The site on this bacterial protein tyrosine/serine phosphatase poses a mixed chemical problem. A binder has to cover hydrophobic side chains on a loop and a neighbouring helix while accommodating the charged residues and polar backbone around them.

Target sequence: MKTITKTLTLLVFLLSAATLYAEEPRVRPDTWARPIINTDLKNWHRVDDKVYRSAQPNAEEMNAVESFGIEEVLNLRNLFSDDDEAEGTGLVLHRIPSSAGRMTREQVTEALKIINDAKGPILVHCWHGADRTGAVVAAWRMAAHGWSAEAAIDEMVNGGFNFHATYDNLITLLKGLDVEQVRRDAGLPARP

Starting nanobody (VHH): QVQLQESGGGLVQPGGSLRLSCIASGRTFDIFVAGWFRQVPGKERTFVSGINWAGGNAYYVNSVKGRFTISRDRAKNTVYLQMNSLKPEDTAVYYCAANTLRTARIYWGQGTQVTVSS

Structure prediction before any mutation:
């Protein structure tokens, strides 16, 4: 009696716990970055009217980026420029050398200034288009769109970009941003 | 929901031309990107060309640059693929694709066969 009751209670509890912890499939929010229809450039998405994101484009992909109407590129990779990949394009190239495990508030703020100062649509990328790129886009959501840190981090982590969980330093960085100071330092206009 | 219907496929000799059309219907007021993919039997669909709906900016894979032209008519909710200087390697089923600003979902047409042979 007790053994059977314990087994049934444990089974019901395990089934109940699994049901309680199994979340229903989440509808991707309509405000999250939209994929660009293509097969080769990974993580290529529209963030807003100005900002796009991706993994590292190769030379063919840089031509597609330019042809799509993107005018500027911000490269967040530590040691490698886009000079070879963007050869023959009219893309305006920017670099902020950074590493995902050591990205700083100052590097994020500089990235937002470059984005804010861009005259036309700008692509932000790193190697995979997930971690450093995700952190800059999340900061842009907070500074330019007024998103909470929680909402911006949710897009970065859960948006289908393959964010690497080992970079919780990026989550800590975003949660600790003084958004009003970052806006001022990046040259963003007063919040509406 | 967006529905896509292709037309204009067929049999053509090498060096010939075809124009594909794709009419979008349903909730089409915020189409973001439309494009064309192609699929050879036994292989994955591959990207051919896309167009930024609002600005009309077109982009292509290298193998079709200078031969294919994508365009769209926003009033008719139609995307076109003008295919010139066709080669046997262009033989495939061509699929229209589109997405909207509302969702990440890519909508697909049913496909139209293009065959380039002598």
């Amino acid at each position: 009696m007790k053994t059977i009751t314990k087994t049934l209670t444990l089974l019901v509890f395990l089934l109940s716990a699994a049901t309680l912890y199994a979340e229903e499939p989440r509808v991707r929010p309509d405000t999250w970055a939209r994929p660009i229809i293509n097969t080769d450039l990974k993580n290529w998405h529209r963030v807003d009217d100005k900002v796009y994101r991706s993994a590292q484009p190769n030379a063919e992909e840089m031509n597609a980026v330019e042809s799509f109407g993107i005018e500027e590129v911000l490269n967040l990779r530590n040691l490698f420029s886009d000079d070879d990949e963007a050869e023959g394009t009219g893309l305006v190239l920017h670099r902020i050398p950074s590493s995902a495990g050591r990205m700083t508030r100052e590097q994020v703020t500089e990235a937002l200034k470059i984005i804010n100062d861009a005259k036309g649509p700008i692509l932000v990328h790193c190697w995979h288009g997930a971690d450093r790129t995700g952190a800059v886009v999340a900061a842009w959501r907070m500074a330019a769109h007024g998103w909470s840190a929680e909402a911006a981090i949710d897009e970065m982590v859960n948006g289908g970009f393959n964010f690497h969980a080992t970079y919780d330093n990026l989550i800590t960085l975003l949660k600790g941003l003084d958004v009003e100071q970052v806006r001022r330092d990046a040259g963003l206009p007063a919040r509406p | 929901q967006v529905q896509l219907q292709e037309s204009g496929g067929g049999l053509v000799q090498p060096g010939g031309s075809l124009r594909l059309s794709c009419i979008a219907s349903g909730r089409t007021f915020d189409i973001f990107v439309a494009g064309w993919f192609r699929q050879v039997p036994g292989k994955e669909r591959t990207f051919v060309s896309g167009i930024n709906w609002a600005g009309g900016n077109a982009y292509y894979v290298n193998s079709v640059k200078g031969r294919f032209t994508i365009s769209r008519d926003r009033a008719k909710n139609t995307v076109y693929l003008q295919m010139n200087s066709l080669k046997p390697e262009d033989t495939a089923v061509y699929y229209c694709a589109a997405n909207t600003l509302r969702t990440a979902r890519i909508y697909w047409g049913q496909g139209t066969q293009v065959t380039v042979s002598s």

All structures and binding changes described here are computed predictions, not observations. Numbering runs sequentially along each chain and follows no antibody scheme.

At the start, the binder's Val33, Phe37, Phe47 and Ile106 surround target Ile37, CDR2 lies against target Phe68, and CDR3 runs past target Arg34 and Pro35. Each round makes substitutions in the template, the best binder design so far.

## Round 1: Ala98Met

Against the starting template, Ala98Met is predicted to bind better, and it is carried forward. This position at the base of CDR3 only grazes target Ile37, whether as alanine or methionine, so the contacts do not explain the gain.

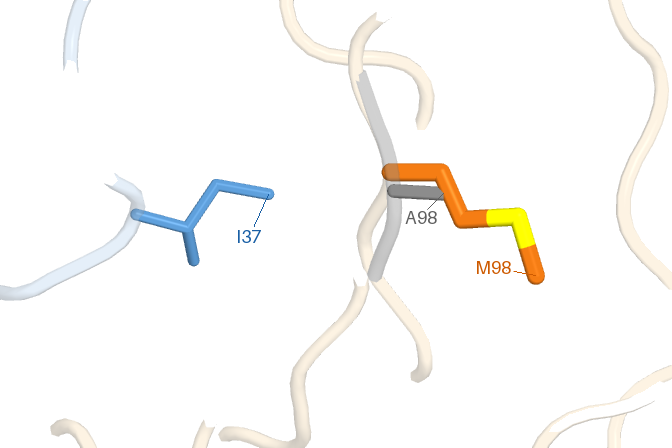
Ala98Met beside target Ile37, with the old side chain gray, the new one orange and the target blue. In every panel, a dashed line is a polar contact in that particular model; the text follows the consensus of the predictions, so the two can differ.

## Round 2: Asn52Asp

In the Asn52Asp variant, predicted recognition of the target is far poorer. Asn52 in CDR2 rests on target Phe68 and hydrogen-bonds to its backbone, whereas the variant cannot be placed reliably. Aspartate has nearly the same shape, which suggests that the site needs the amide's hydrogen-bond donor or tolerates a negative charge badly. Asn52 stays.

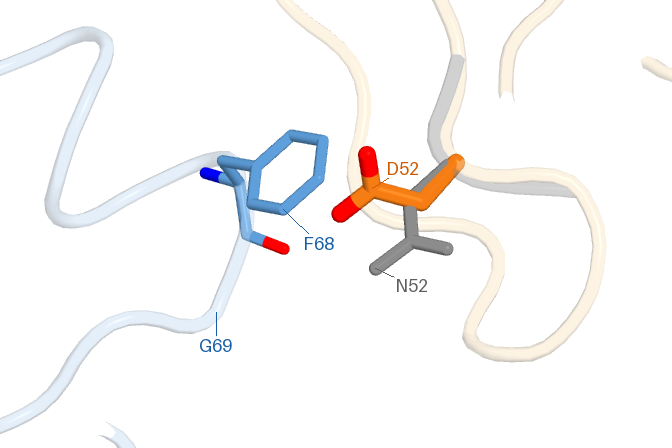
Asn52Asp laid onto the template's pose, near target Phe68 and Gly69.

## Round 3: Asn99Gly/Arg102Leu

Should Asn99Gly/Arg102Leu be adopted, the target is expected to be held far more weakly, so the template stands. In CDR3, Asn99 hydrogen-bonds to the backbone of target Pro35 and lies against Ile37, while binder Arg102 only brushes target Asp30 and Arg34. No dependable complex emerges. Losing the asparagine is a plausible cause, but the two substitutions are not separated.

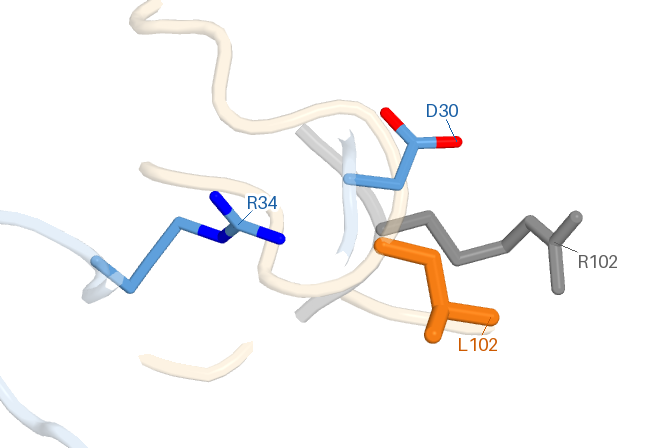
Arg102Leu laid onto the template's pose, near target Asp30 and Arg34.

## Round 4: Tyr59Phe

Relative to the template, Tyr59Phe gives much worse predicted binding and is dropped. The CDR2 ring still sits against target Ala64 and Phe68, but without its hydroxyl it cannot hydrogen-bond to the backbone of target Ile37. Since only that group is removed, the bond appears to supply something that ring packing cannot.

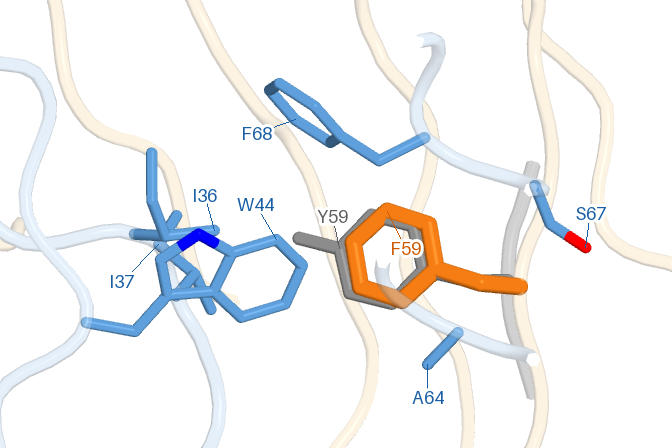
Tyr59Phe among target Ile37, Trp44, Ala64 and Phe68.

## Round 5: Asn57Gly/Arg102Ser/Thr103Ser

With Asn57Gly/Arg102Ser/Thr103Ser, modelled recognition is better, and this becomes the template. In CDR2, Gly57 only skims target Ser67 and Phe68, where asparagine leaned on Phe68. In CDR3, position 102 stays peripheral and position 103 loses its backbone hydrogen bond to target Arg34. Binder Tyr59 gains contact with target Trp44, while binder Ala104 eases off target Arg28. These changes, mostly losses, do not explain the improvement, and no single substitution can be credited.

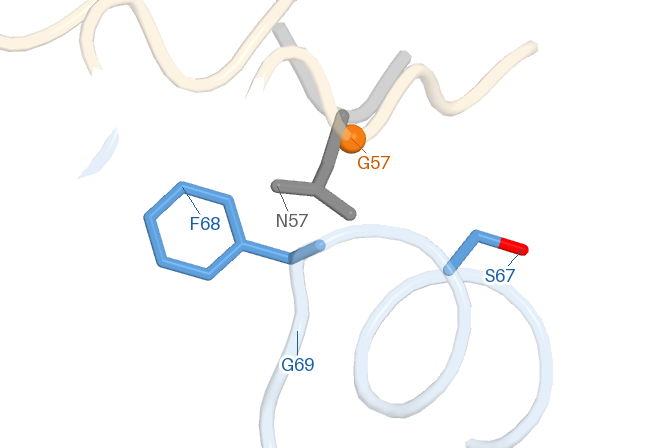
Asn57Gly beside target Ser67, Phe68 and Gly69.

## Round 6: Gly57Gln/Ile106Trp

If Gly57Gln/Ile106Trp is adopted, the predicted hold on the target is far weaker, so neither is kept. In the template, Gly57 lightly touches target Ser67 and Phe68, and Ile106 in CDR3 just reaches target Ile37. The variant has no trustworthy binding geometry. Both substitutions add bulk at the interface, and either could be responsible.

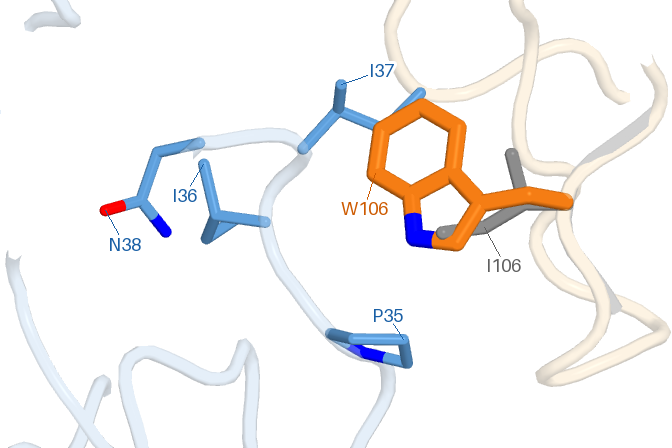
Ile106Trp laid onto the template's pose, near target Pro35, Ile36, Ile37 and Asn38.

## Round 7: Ile106Asp

Compared with the template, Ile106Asp is computed to bind far worse. Although Ile106 makes only light contact with target Ile37, replacing it leaves no credible complex. A carboxylate is costly to remove from water, and it probably suits the hydrophobic surroundings of Ile37 poorly. Isoleucine is retained.

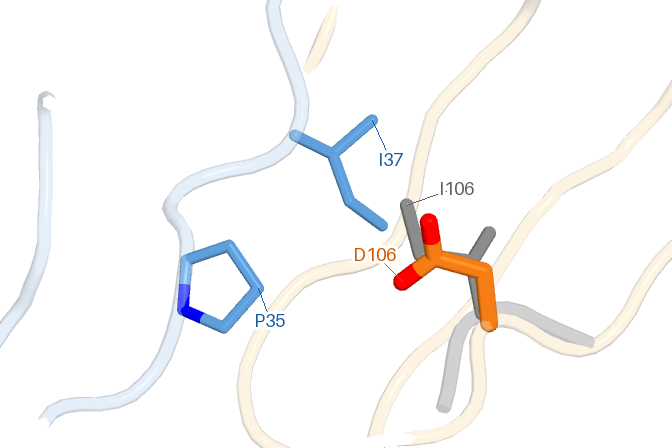
Ile106Asp laid onto the template's pose, near target Pro35 and Ile37.

## Round 8: Gly57Ala

In the Gly57Ala variant, recognition is predicted to be much poorer, and glycine stays. Gly57 hardly meets target Ser67 and Phe68, yet one added methyl group leaves the binder's placement uncertain. Size alone is an unlikely reason, because the larger asparagine fits in the starting design. CDR2 may need a backbone conformation here that glycine and asparagine adopt more readily than other residues.

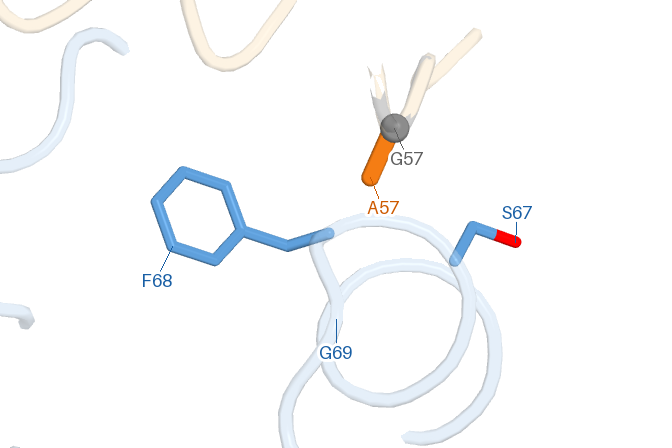
Gly57Ala laid onto the template's pose, near target Ser67, Phe68 and Gly69.

## Round 9: Gly55Ile/Ala104Gly

Should Gly55Ile/Ala104Gly be adopted, the target is predicted to be held more tightly, and both enter the template. Ile55 in CDR2 brushes target Phe68 and Gly69, where glycine had no consistent contact. Position 104 in CDR3 remains loosely against target Arg28, Arg34 and Pro35. Packing is lost between binder Phe32 and target Phe68, and between binder Asn99 and target Ile37. Extra hydrophobic cover or a more pliable CDR3 might help, but neither is isolated.

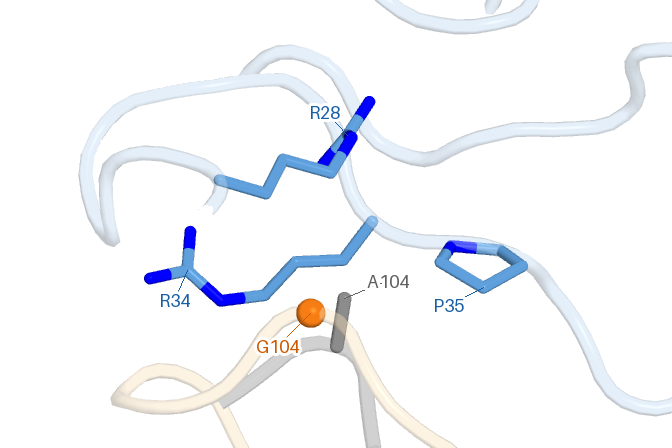
Ala104Gly beside target Arg28, Arg34 and Pro35.

## Round 10: Ile55Leu/Tyr59Ser/Ile106Tyr

Against the new template, Ile55Leu/Tyr59Ser/Ile106Tyr is far worse in predicted binding and is discarded. Ile55 is peripheral, but Tyr59 bridges target Ile37, Ala64 and Phe68, and binder Ile106 now presses against target Pro35 and Ile37. The variant cannot be positioned with confidence. Serine is probably too short to replace tyrosine's hydrogen bond or packing, though the other substitutions may contribute.

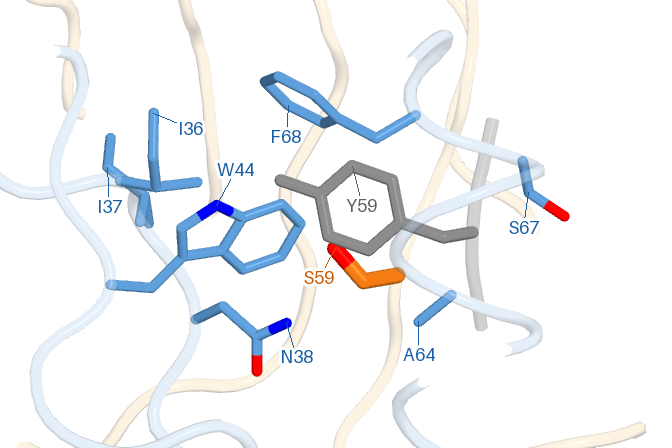
Tyr59Ser with target Ile37, Trp44, Ala64 and Phe68.

## Round 11: Val33Met/Ile55Phe/Ser103Lys

For Val33Met/Ile55Phe/Ser103Lys, computed recognition is far poorer, and the template is unchanged. In CDR1, Met33 adds target Ile36 to valine's contact with Ile37, while binder Phe55 settles more fully onto target Phe68 and Gly69. Binder Ser103 makes a backbone hydrogen bond to target Arg34 in this template, and lysine loses it. Crowding at position 33 or a positive charge near the arginine could outweigh the added packing.

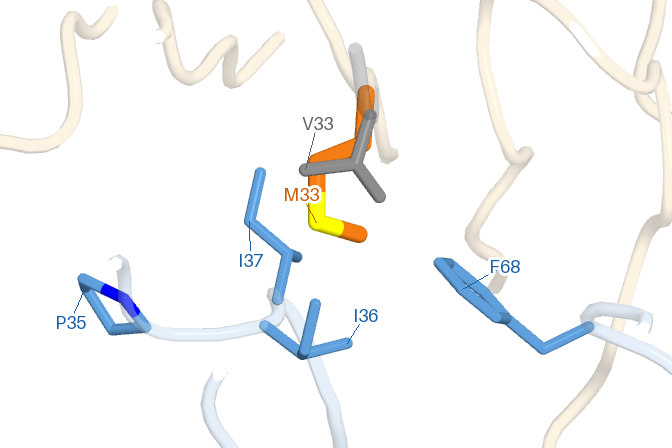
Val33Met among target Pro35, Ile36, Ile37 and Phe68.

## Round 12: Gly57Gln

If Gly57Gln is adopted alone, the target is expected to be held much more weakly, so glycine remains. Glutamine forms a hydrogen bond to the backbone of target Gly69, where glycine merely skimmed Ser67 and Phe68. That added bond does not explain the loss. As with alanine, a conformational cost within CDR2 is a reasonable inference.

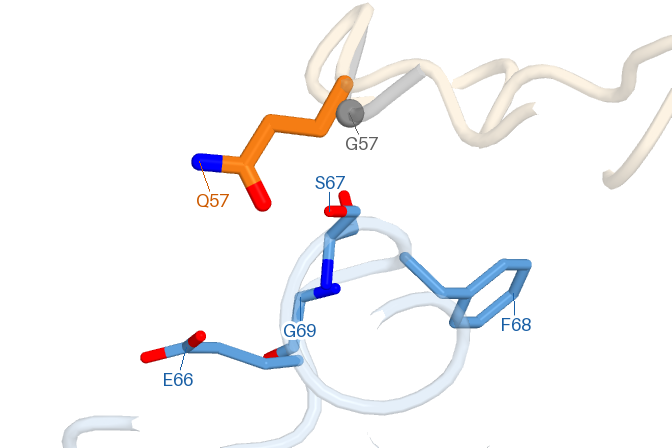
Gly57Gln beside target Glu66, Ser67, Phe68 and Gly69.

## Round 13: Val33His/Gly35Pro/Ile55Val

Relative to the template, Val33His/Gly35Pro/Ile55Val is predicted to bind far worse and is set aside. In CDR1, His33 reaches target Ile36 as well as Ile37, and binder Pro35 presses on Ile37, which glycine only grazed. Binder Val55 keeps a faint contact with target Phe68. Binder Gly104 gains a backbone hydrogen bond to target Asp30, but framework Phe47 loses its packing against target Ile37. The larger CDR1 residues may distort the pocket that receives this isoleucine.

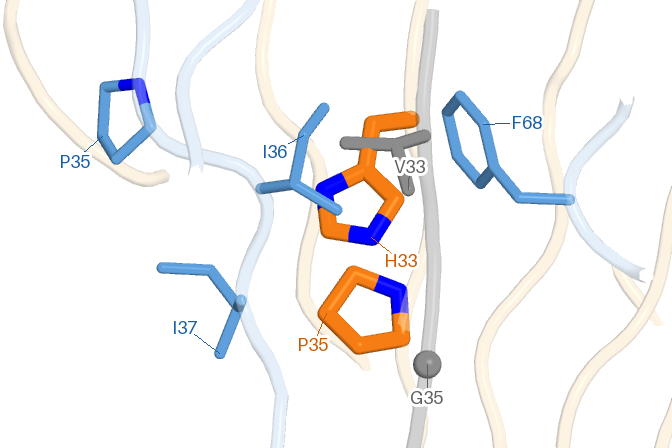
Val33His/Gly35Pro with target Pro35, Ile36, Ile37 and Phe68.

## Round 14: Tyr59Met/Ser103Glu

In the Tyr59Met/Ser103Glu variant, modelled recognition is much poorer, and the template stands. Met59 lies against target Trp44, Ala64 and Phe68 but loses tyrosine's packing and hydrogen bond with Ile37. Binder Glu103 preserves the backbone bond to target Arg34, while framework Asn62 loses its own to target Glu60. The result fits a need for the tyrosine hydroxyl, although the glutamate may share the blame.

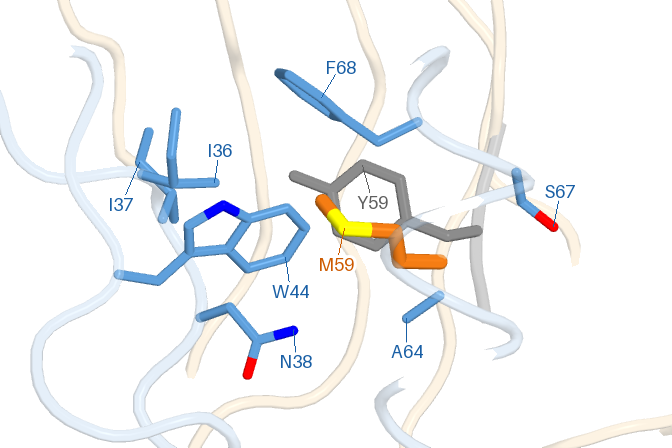
Tyr59Met among target Ile37, Trp44, Ala64 and Phe68.

## Round 15: Ser102Ile

Should Ser102Ile be adopted, the target is predicted to be held more weakly, so serine is kept. Both residues only brush target Asp30 and Arg34, and the contacts offer no explanation. A branched hydrophobic side chain may be ill suited to this charged edge of the site.

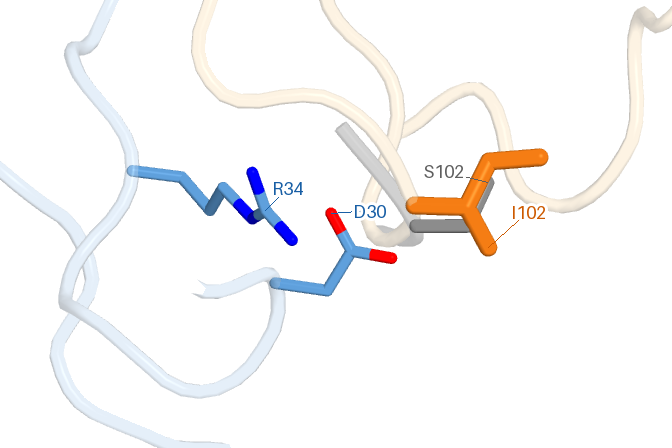
Ser102Ile beside target Asp30 and Arg34.

## Round 16: Asn99Asp/Leu101Ile/Ser103Ala

Compared with the template, Asn99Asp/Leu101Ile/Ser103Ala gives far worse computed binding and is not retained. Asp99 loses the hydrogen bond to target Pro35, presumably because a carboxylate cannot donate to a backbone carbonyl. Binder Ile101 keeps its backbone bond to target Arg34 but loses leucine's contact with Arg46, and binder Ala103 no longer bonds to Arg34. Binder Phe32 trades target Arg34 for Phe68, and the bond from binder Asn62 to target Glu60 disappears. The damage cannot be assigned to one substitution.

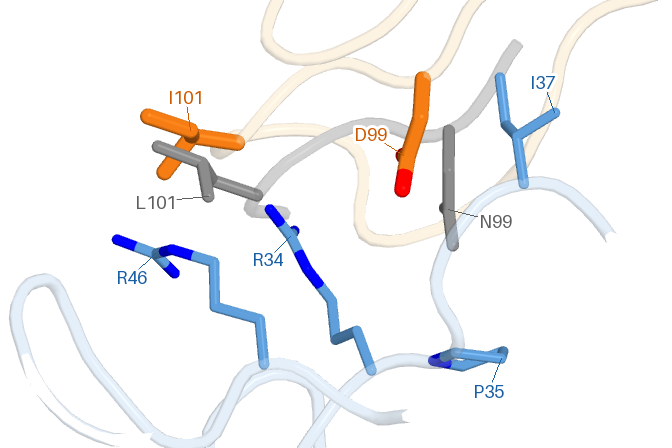
Asn99Asp/Leu101Ile with target Arg34, Pro35, Ile37 and Arg46.

## Round 17: Val33Trp/Asn99Glu/Leu101Lys

With Val33Trp/Asn99Glu/Leu101Lys, predicted recognition is far poorer, and the template is unchanged. The original residues engage target Ile37, Pro35 and the Arg34 and Arg46 pair, respectively, while the variant yields no reliable complex. Each change is suspect: tryptophan may crowd Ile37, glutamate lacks a donor for Pro35, and lysine brings positive charge toward the arginines.

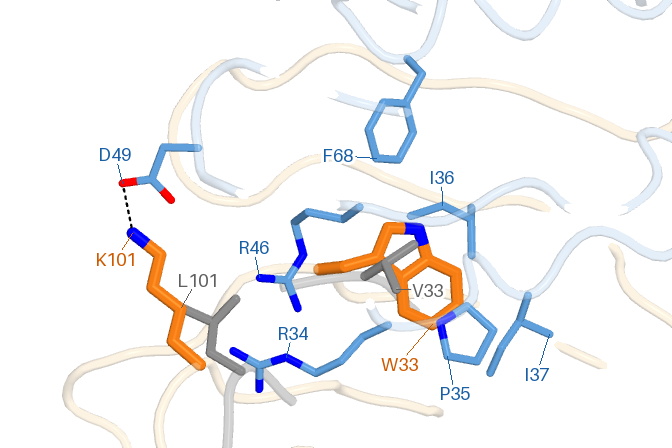
Val33Trp/Leu101Lys laid onto the template's pose, near target Arg34, Ile37, Arg46 and Phe68.

## Round 18: Ser102Gln/Ser103Gln

If Ser102Gln/Ser103Gln is adopted, the target is expected to be held about equally tightly, and the template keeps its serines. Gln102 remains at the fringe of target Asp30 and Arg34, and binder Gln103 preserves the backbone hydrogen bond to Arg34. This stretch of CDR3 seems to have room for longer neutral polar side chains.

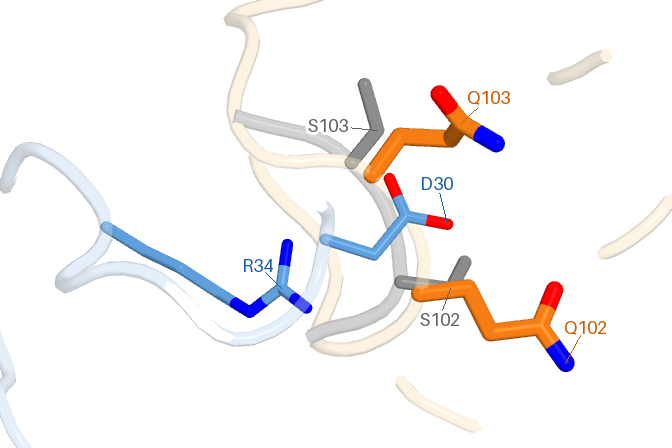
Ser102Gln/Ser103Gln beside target Asp30 and Arg34.

## The resulting design

The best design is the template from round 9, carrying Gly55Ile/Asn57Gly/Ala98Met/Arg102Ser/Thr103Ser/Ala104Gly. It is predicted to bind far better than the starting nanobody, and its interface is modelled with confidence.

Final sequence: QVQLQESGGGLVQPGGSLRLSCIASGRTFDIFVAGWFRQVPGKERTFVSGINWAIGGAYYVNSVKGRFTISRDRAKNTVYLQMNSLKPEDTAVYYCAMNTLSSGRIYWGQGTQVTVSS

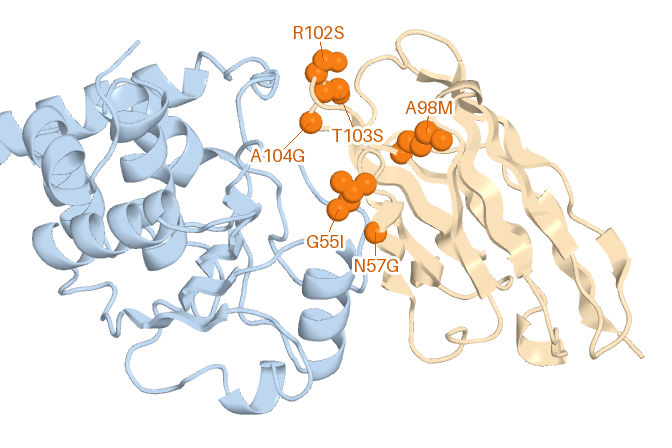
The whole final complex, with the target pale blue, the binder pale orange and the side chains that differ from the start as orange spheres.

## What this target wants

The predictions favor a hydrophobic pocket around target Ile37, formed by the binder's Val33, Phe37, Phe47, Tyr59, Ala97 and Ile106. Aspartate at position 106 is strongly disfavored. Larger residues at 33, 35 or 106 appear only in much poorer variants, though always alongside other substitutions.

They also favor side chains that hydrogen-bond to the target's backbone: binder Tyr59 to Ile37, Asn52 to Phe68, and Asn99 to Pro35. Single substitutions support the first two, while the case for Asn99 rests on combined changes. At the charged edge, binder Phe32 and Leu101 lie against target Arg46, and the CDR3 backbone at 100, 101 and 103 bonds to target Arg34. Neutral polar residues suit 102 and 103, whereas isoleucine at 102 weakens predicted binding.

Positions with little contact matter too. The predictions prefer methionine to alanine at 98, glycine to alanine or glutamine at 57, and Ile55 with Gly104 as a pair. They favor keeping the pocket's fit and its surrounding hydrogen-bond donors, and avoiding bulk or charge there even when it adds contacts.